The binder covers a largely helical surface of the Death on curing protein from Stenotrophomonas, where a hydrophobic patch is bordered by acidic side chains, loops and short strands. Every structure here was computed, and every effect on binding is a prediction rather than a measurement.

Target sequence: MYLDLEAILALYDDLRHDFAVGVASIDPFKIEGALSRVESNFVYGNPPPGIPQLGALLGYSIAKAHAFGDGNKRTAFAAMDLFLQQNGWVNGADGIETAKKIEQVVANEISEAEFIEWIAMHCVDEYELFEEDHQFEEDVE

Starting minibinder, 64 residues in three helices: MKSYIEKLKAQQNFLKALKELRKADPDDPEAREKLLEAALEYLRAFSGDKSEEEALAFIEFWLN

This is the structural model for those sequences.
């Protein structure tokens, strides 16, 4: 499992709201807390969670860390995507629907378990997408 | 691999365009047009047919 704290912190810094208008929506230590939660579930989970479930847990944890601030929704989205990609997965859901689900997390309209299940059912690993691309001999140029 | 790589490129290009808009004047028409194009490519890579209106709504999630 690749868990790139430095890349996620860089995403947070790029995506957080402009300080000119108010209080910062999330701080770097809360991102570290979310990563620690993912790592704990990877190490101690029983049954062991899959990469999709860990990615969704990361996104959920970031989104919930600052229910009162700005920037946590888009940081949750980007961090979840980055984690999945670094571990050979992608969230195959519609990006608009993913954004709506993250908004439901912040609004307390979806539980952690429900969010994880929804994300995981839409995740596709690189081998599955590779099988979709197994038609190299059928590709036309 | 082709579909997987295409999705990854679309996501990376979208985040890059978003970052460039934040560094530029927020009303810079070139930066805004690049972001719209990147959003369309991202959404279409995952879901197929998307309108500019849908892409603009998606962008609002990332700007707000």

At the start, binder F58, F61 and W62 on helix 3 surrounded target F77. Helix 2 lay against target D81 and the stretch from V90 to I96, while helix 1 reached from target W89 past Q85 to D14.

## Round 1: Y4P

Y4P brought a large predicted loss. Near the start of helix 1, the tyrosine had rested against target G88, W89, V90, E126 and L129, whereas proline only grazed V90. Binder F46 also lost contact with target V90 and N91, so removing the aromatic ring probably loosened this whole edge.

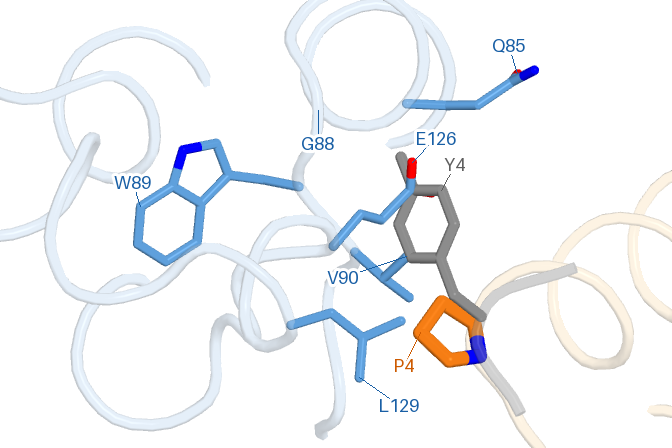
Y4P near target W89, V90 and E126, with the old side chain in gray, the new one in orange and target residues in blue. The close-ups each come from a single predicted structure, whose polar contacts are dashed; only those that persist from model to model count as bonds in the text.

## Round 2: L8I

L8I was favored by the calculation and became the parent. On helix 1, isoleucine kept leucine's contact with target Q85 and added V90, while binder Y4 gained a hydrogen bond to the backbone of target W89. Branching nearer the backbone may fit better beside this strand.

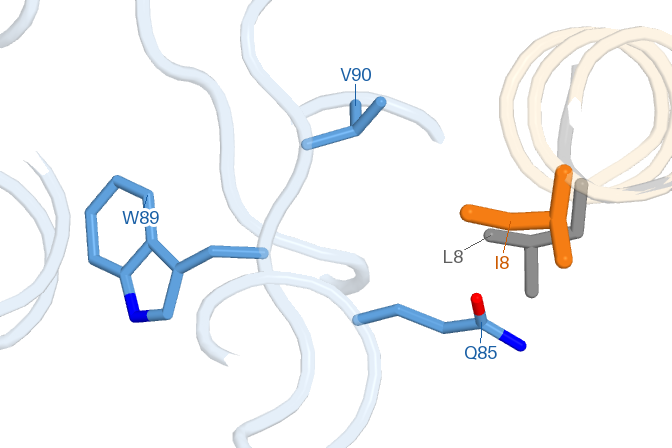
L8I beside target Q85, W89 and V90.

## Round 3: Y4E+R22H+F61Y

Y4E+R22H+F61Y was strongly disfavored by the calculation. The variant could not be placed reliably, leaving only the old contacts as clues. Y4E removed a broadly packed ring, and F61Y added a hydroxyl where helix 3 met target F77, A99 and I102. Either could have been costly, but neither can be separated from R22H on helix 1.

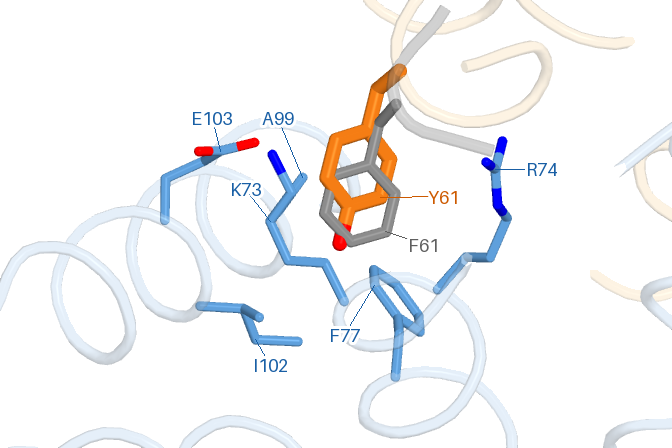
F61Y among target K73, R74, F77, A99, I102 and E103.

## Round 4: R22G+A57E

R22G+A57E gave a predicted gain, and both mutations were carried forward. In the parent, binder R22 sat near the similarly charged target R74. Glycine removed that likely repulsion and formed a main-chain hydrogen bond with target D18, while binder L18 came against target L15. On helix 3, E57 only brushed target I96 and K100, so R22G looks the likelier cause, although it was not tested alone.

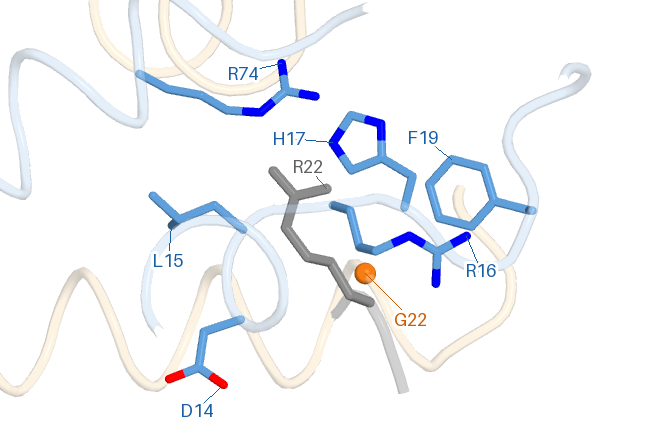
R22G near target D14, R16, H17 and R74.

## Round 5: I8L+S47R

With I8L+S47R came a large predicted loss. Restoring leucine gave up the contact with target V90. On helix 2, serine had sat against target D94, but arginine hardly met it and formed no salt bridge despite its opposite charge. Round 2 suggests that the reversion explains part of the loss.

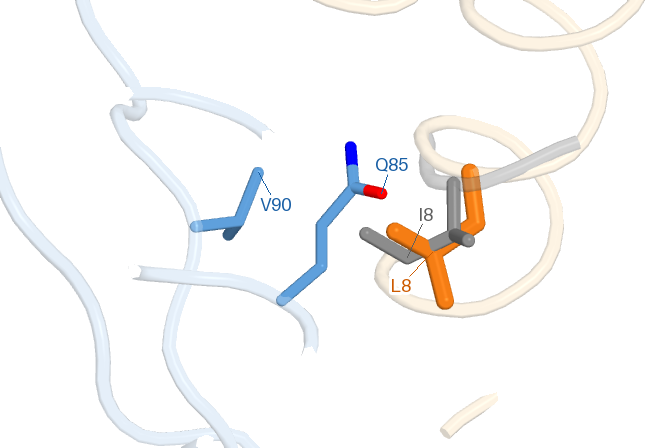
I8L beside target Q85 and V90.

## Round 6: Y4P+I5R+F46H

Y4P+I5R+F46H produced a predicted gain and became the parent. Proline now lay against target V124 and E126, and arginine formed a salt bridge with E126 where isoleucine had lacked a steady partner. On helix 2, histidine hydrogen-bonded to the backbone of target N91, which a phenylalanine side chain cannot do. Binder K7, I8 and Q11 also gained contacts. Given round 1, the effect of Y4P apparently depended on the surrounding sequence, and no single mutation can take the credit.

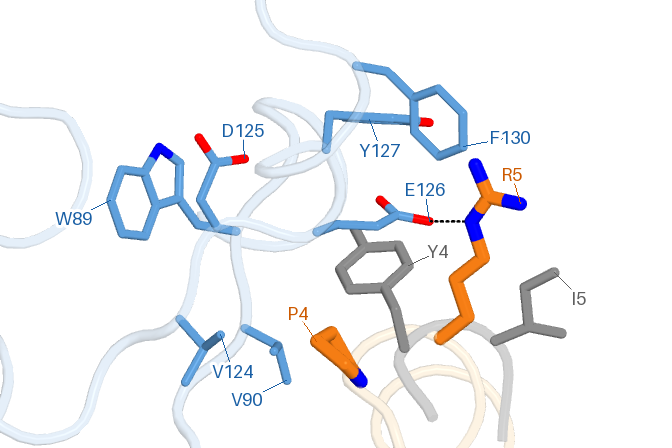
Y4P+I5R near target V90, V124 and E126.

## Round 7: E57F

E57F left the prediction about level and was not kept. The ring retained glutamate's contact with target I96 and added K100, but extra hydrophobic surface at this edge of helix 3 seemed to offer little.

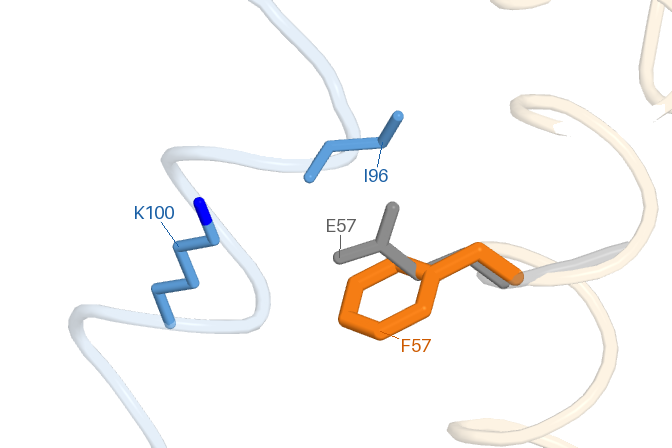
E57F beside target I96 and K100.

## Round 8: Q11N+E54M+F58S

For Q11N+E54M+F58S, the predicted loss was large, and no dependable binding arrangement emerged. In the parent, Q11 hydrogen-bonded to target Q85, E54 touched target I96, and F58 covered target F77, G95 and I96. Serine may have left a hole in the hydrophobic center, and the shorter asparagine may have fallen short of its partner.

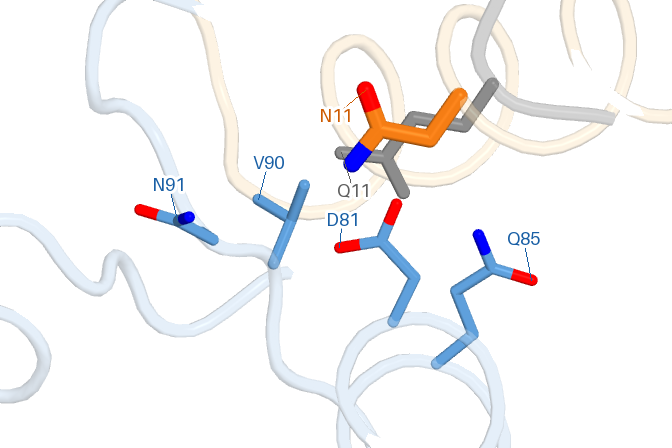
Q11N laid onto the parent's pose, near target D81, Q85, V90 and N91.

## Round 9: E54R

E54R made little predicted difference, so the parent stayed. On helix 3, arginine remained against target I96 and formed a salt bridge with target D94, but binder K50 lost its own bridge to that aspartate. One ion pair apparently just replaced another.

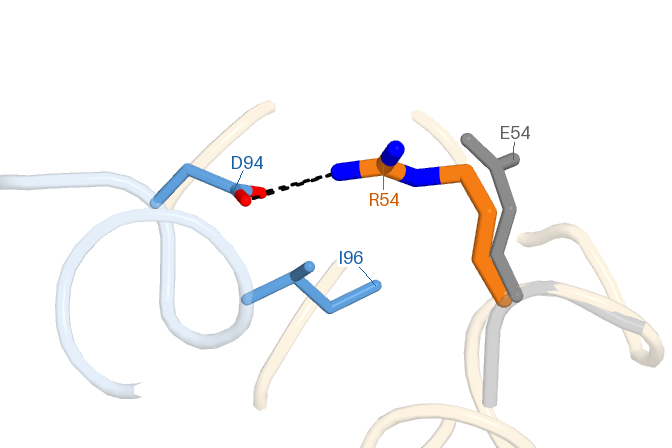
E54R beside target D94 and I96.

## Round 10: W62L+L63N

W62L+L63N was heavily disfavored by the calculation, which left the binder's position uncertain. At the end of helix 3, W62 had spanned target L15, R74, F77 and A78, a space leucine is probably too small to fill. Binder L63 had held target H17 through packing and a backbone hydrogen bond, so either mutation could have contributed.

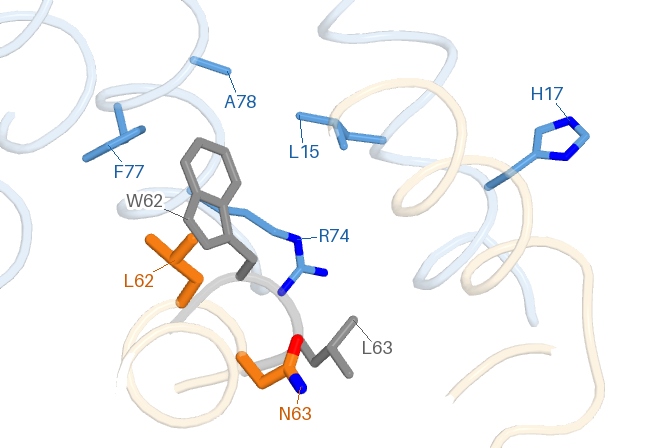
W62L+L63N among target L15, H17, R74, F77 and A78.

## Round 11: Y42F

Y42F led to a large predicted loss. The ring on helix 2 still lay against target F77, but removing its hydroxyl ended the hydrogen bond to target D81. A few contacts shifted elsewhere too, yet the simplest reading is that this aspartate needs a polar partner when the binder covers it.

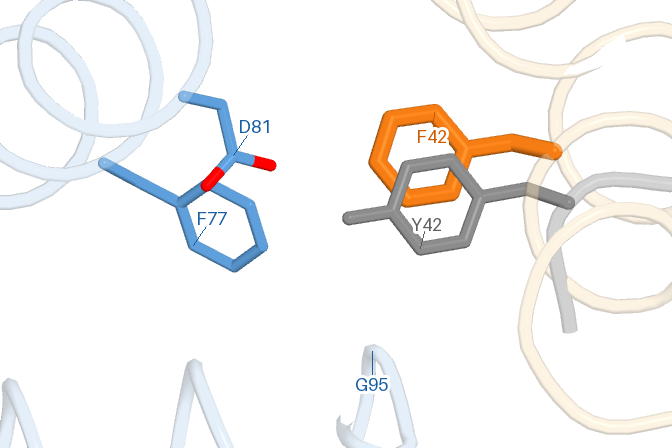
Y42F beside target F77, D81 and G95.

## Round 12: E54M

E54M was roughly neutral in the calculation and was set aside. Methionine touched target I96 as glutamate had, and binder P26 lost contact with target F19 at no evident cost. This points to Q11N, F58S or both as the likelier trouble in round 8.

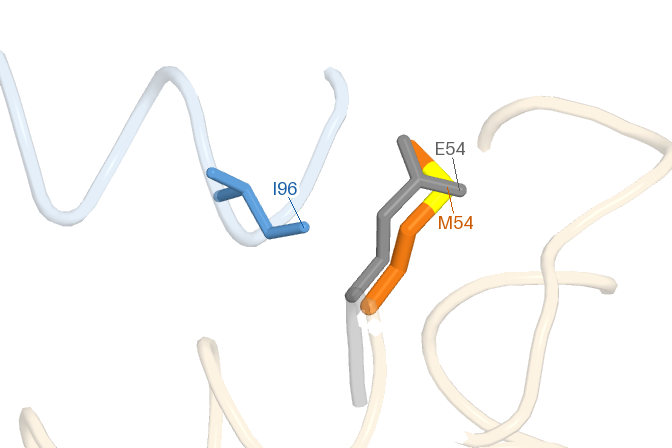
E54M beside target I96.

## Round 13: K19F+K23Y+L43I

K19F+K23Y+L43I resulted in a large predicted loss, with no trustworthy model of the complex. On helix 1, K19 had formed a salt bridge with target D14 that phenylalanine cannot make, while K23 only skimmed target D18. On helix 2, L43 had fitted against target G95 and I96. Lost charge pairing and altered branching are both plausible causes.

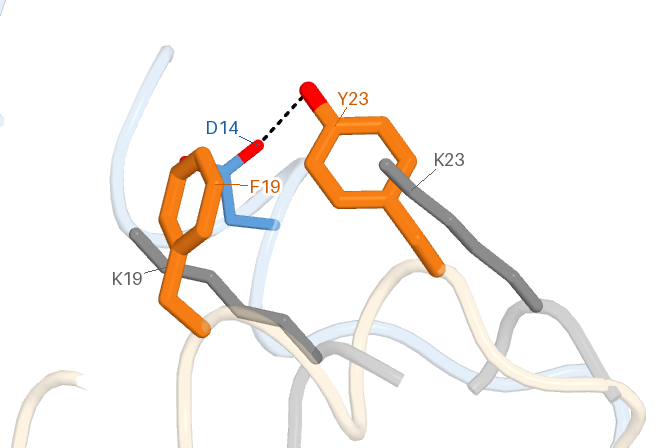
K19F+K23Y near target D14.

## Round 14: L43F+E54D

L43F+E54D was sharply disfavored by the calculation. Phenylalanine still met target G95 and I96, and aspartate still met I96, so the local contacts do not explain the result. Farther away, binder P4, Q12 and L15 lost their respective contacts with target V124, Q85 and L15, perhaps because the bulkier ring shifted the binder.

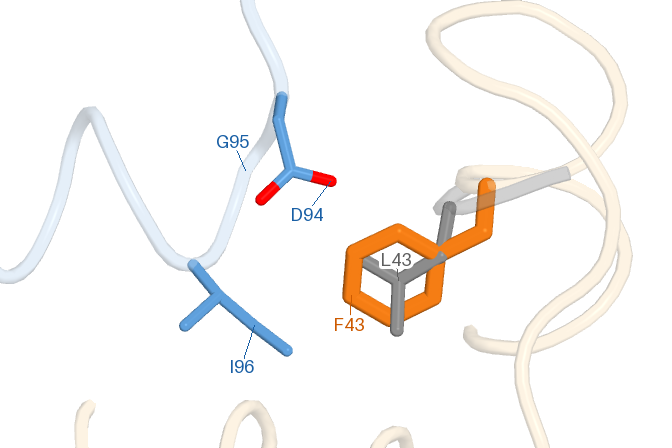
L43F beside target D94, G95 and I96.

## Round 15: Y42R

Y42R came out about even with the parent in the calculation and was not adopted. Arginine kept the contact with target F77 and replaced the hydrogen bond to target D81 with a salt bridge. Together with round 11, this suggests that pairing with the aspartate matters more than having an aromatic ring.

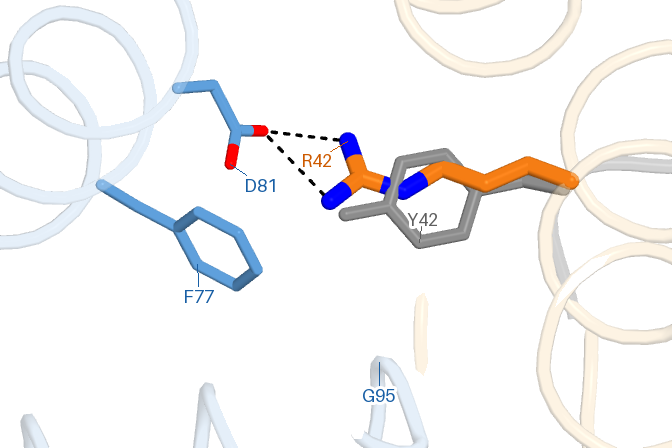
Y42R beside target F77, D81 and G95.

## Round 16: R5A

R5A caused no appreciable predicted change, and the parent was retained. Alanine gave up the salt bridge with target E126, and binder P4 slipped off target V124. That bridge therefore seems dispensable and is unlikely to explain the gain in round 6.

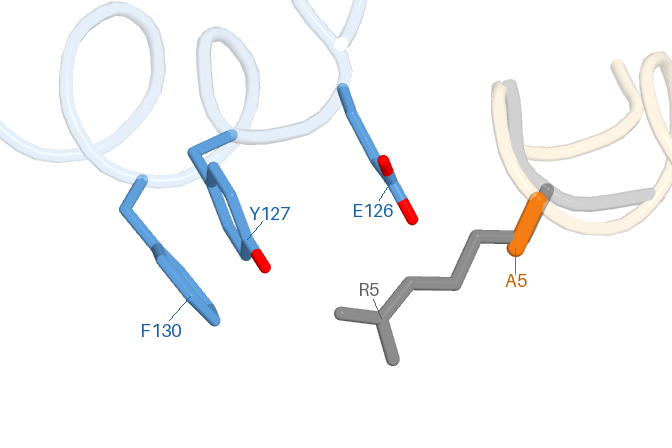
R5A near target E126, Y127 and F130.

## The resulting design

The best design was the parent from round 6: MKSPREKIKAQQNFLKALKELGKADPDDPEAREKLLEAALEYLRAHSGDKSEEEALEFIEFWLN

It carried Y4P+I5R+L8I+R22G+F46H+A57E, had a confidently modelled interface, and showed a large predicted gain over the start.

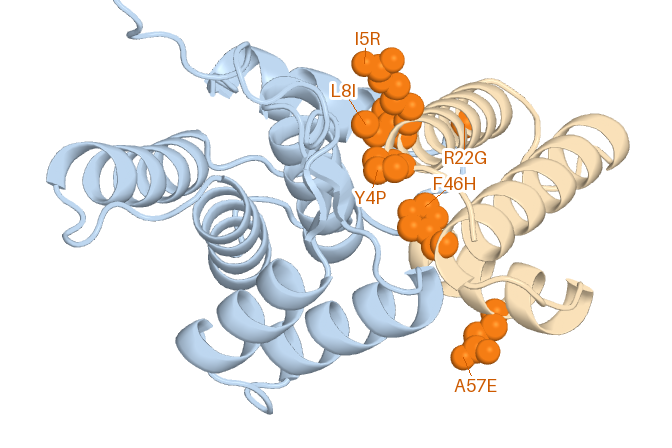
The whole final complex, with the target in pale blue, the binder in pale orange and side chains that differ from the start as orange spheres.

## What this target wants

The predictions favor keeping large hydrophobic side chains at binder F58, F61 and W62 around target F77, with binder L43 against target G95 and I96. Every variant that shrank, reshaped or added polarity to this group was strongly disfavored, although each carried other mutations. The same caveat applies to keeping binder Q11 for target Q85, binder K19 for target D14 and binder L63 for target H17.

Single mutations give the clearest preferences. At binder position 42, the calculation favors a hydrogen-bond donor for target D81, either tyrosine or arginine, and disfavors phenylalanine. At binder position 8, it prefers isoleucine, which reached target V90, to leucine. Combined mutations also support glycine at binder position 22, avoiding a positive charge near target R74, and histidine at 46, facing the backbone of target N91.

Binder positions 5, 54 and 57 tolerated quite different side chains, and extra contacts there earned no clear predicted gain. Proline at binder position 4 was favored only alongside other mutations, so the predictions argue against removing that tyrosine on its own.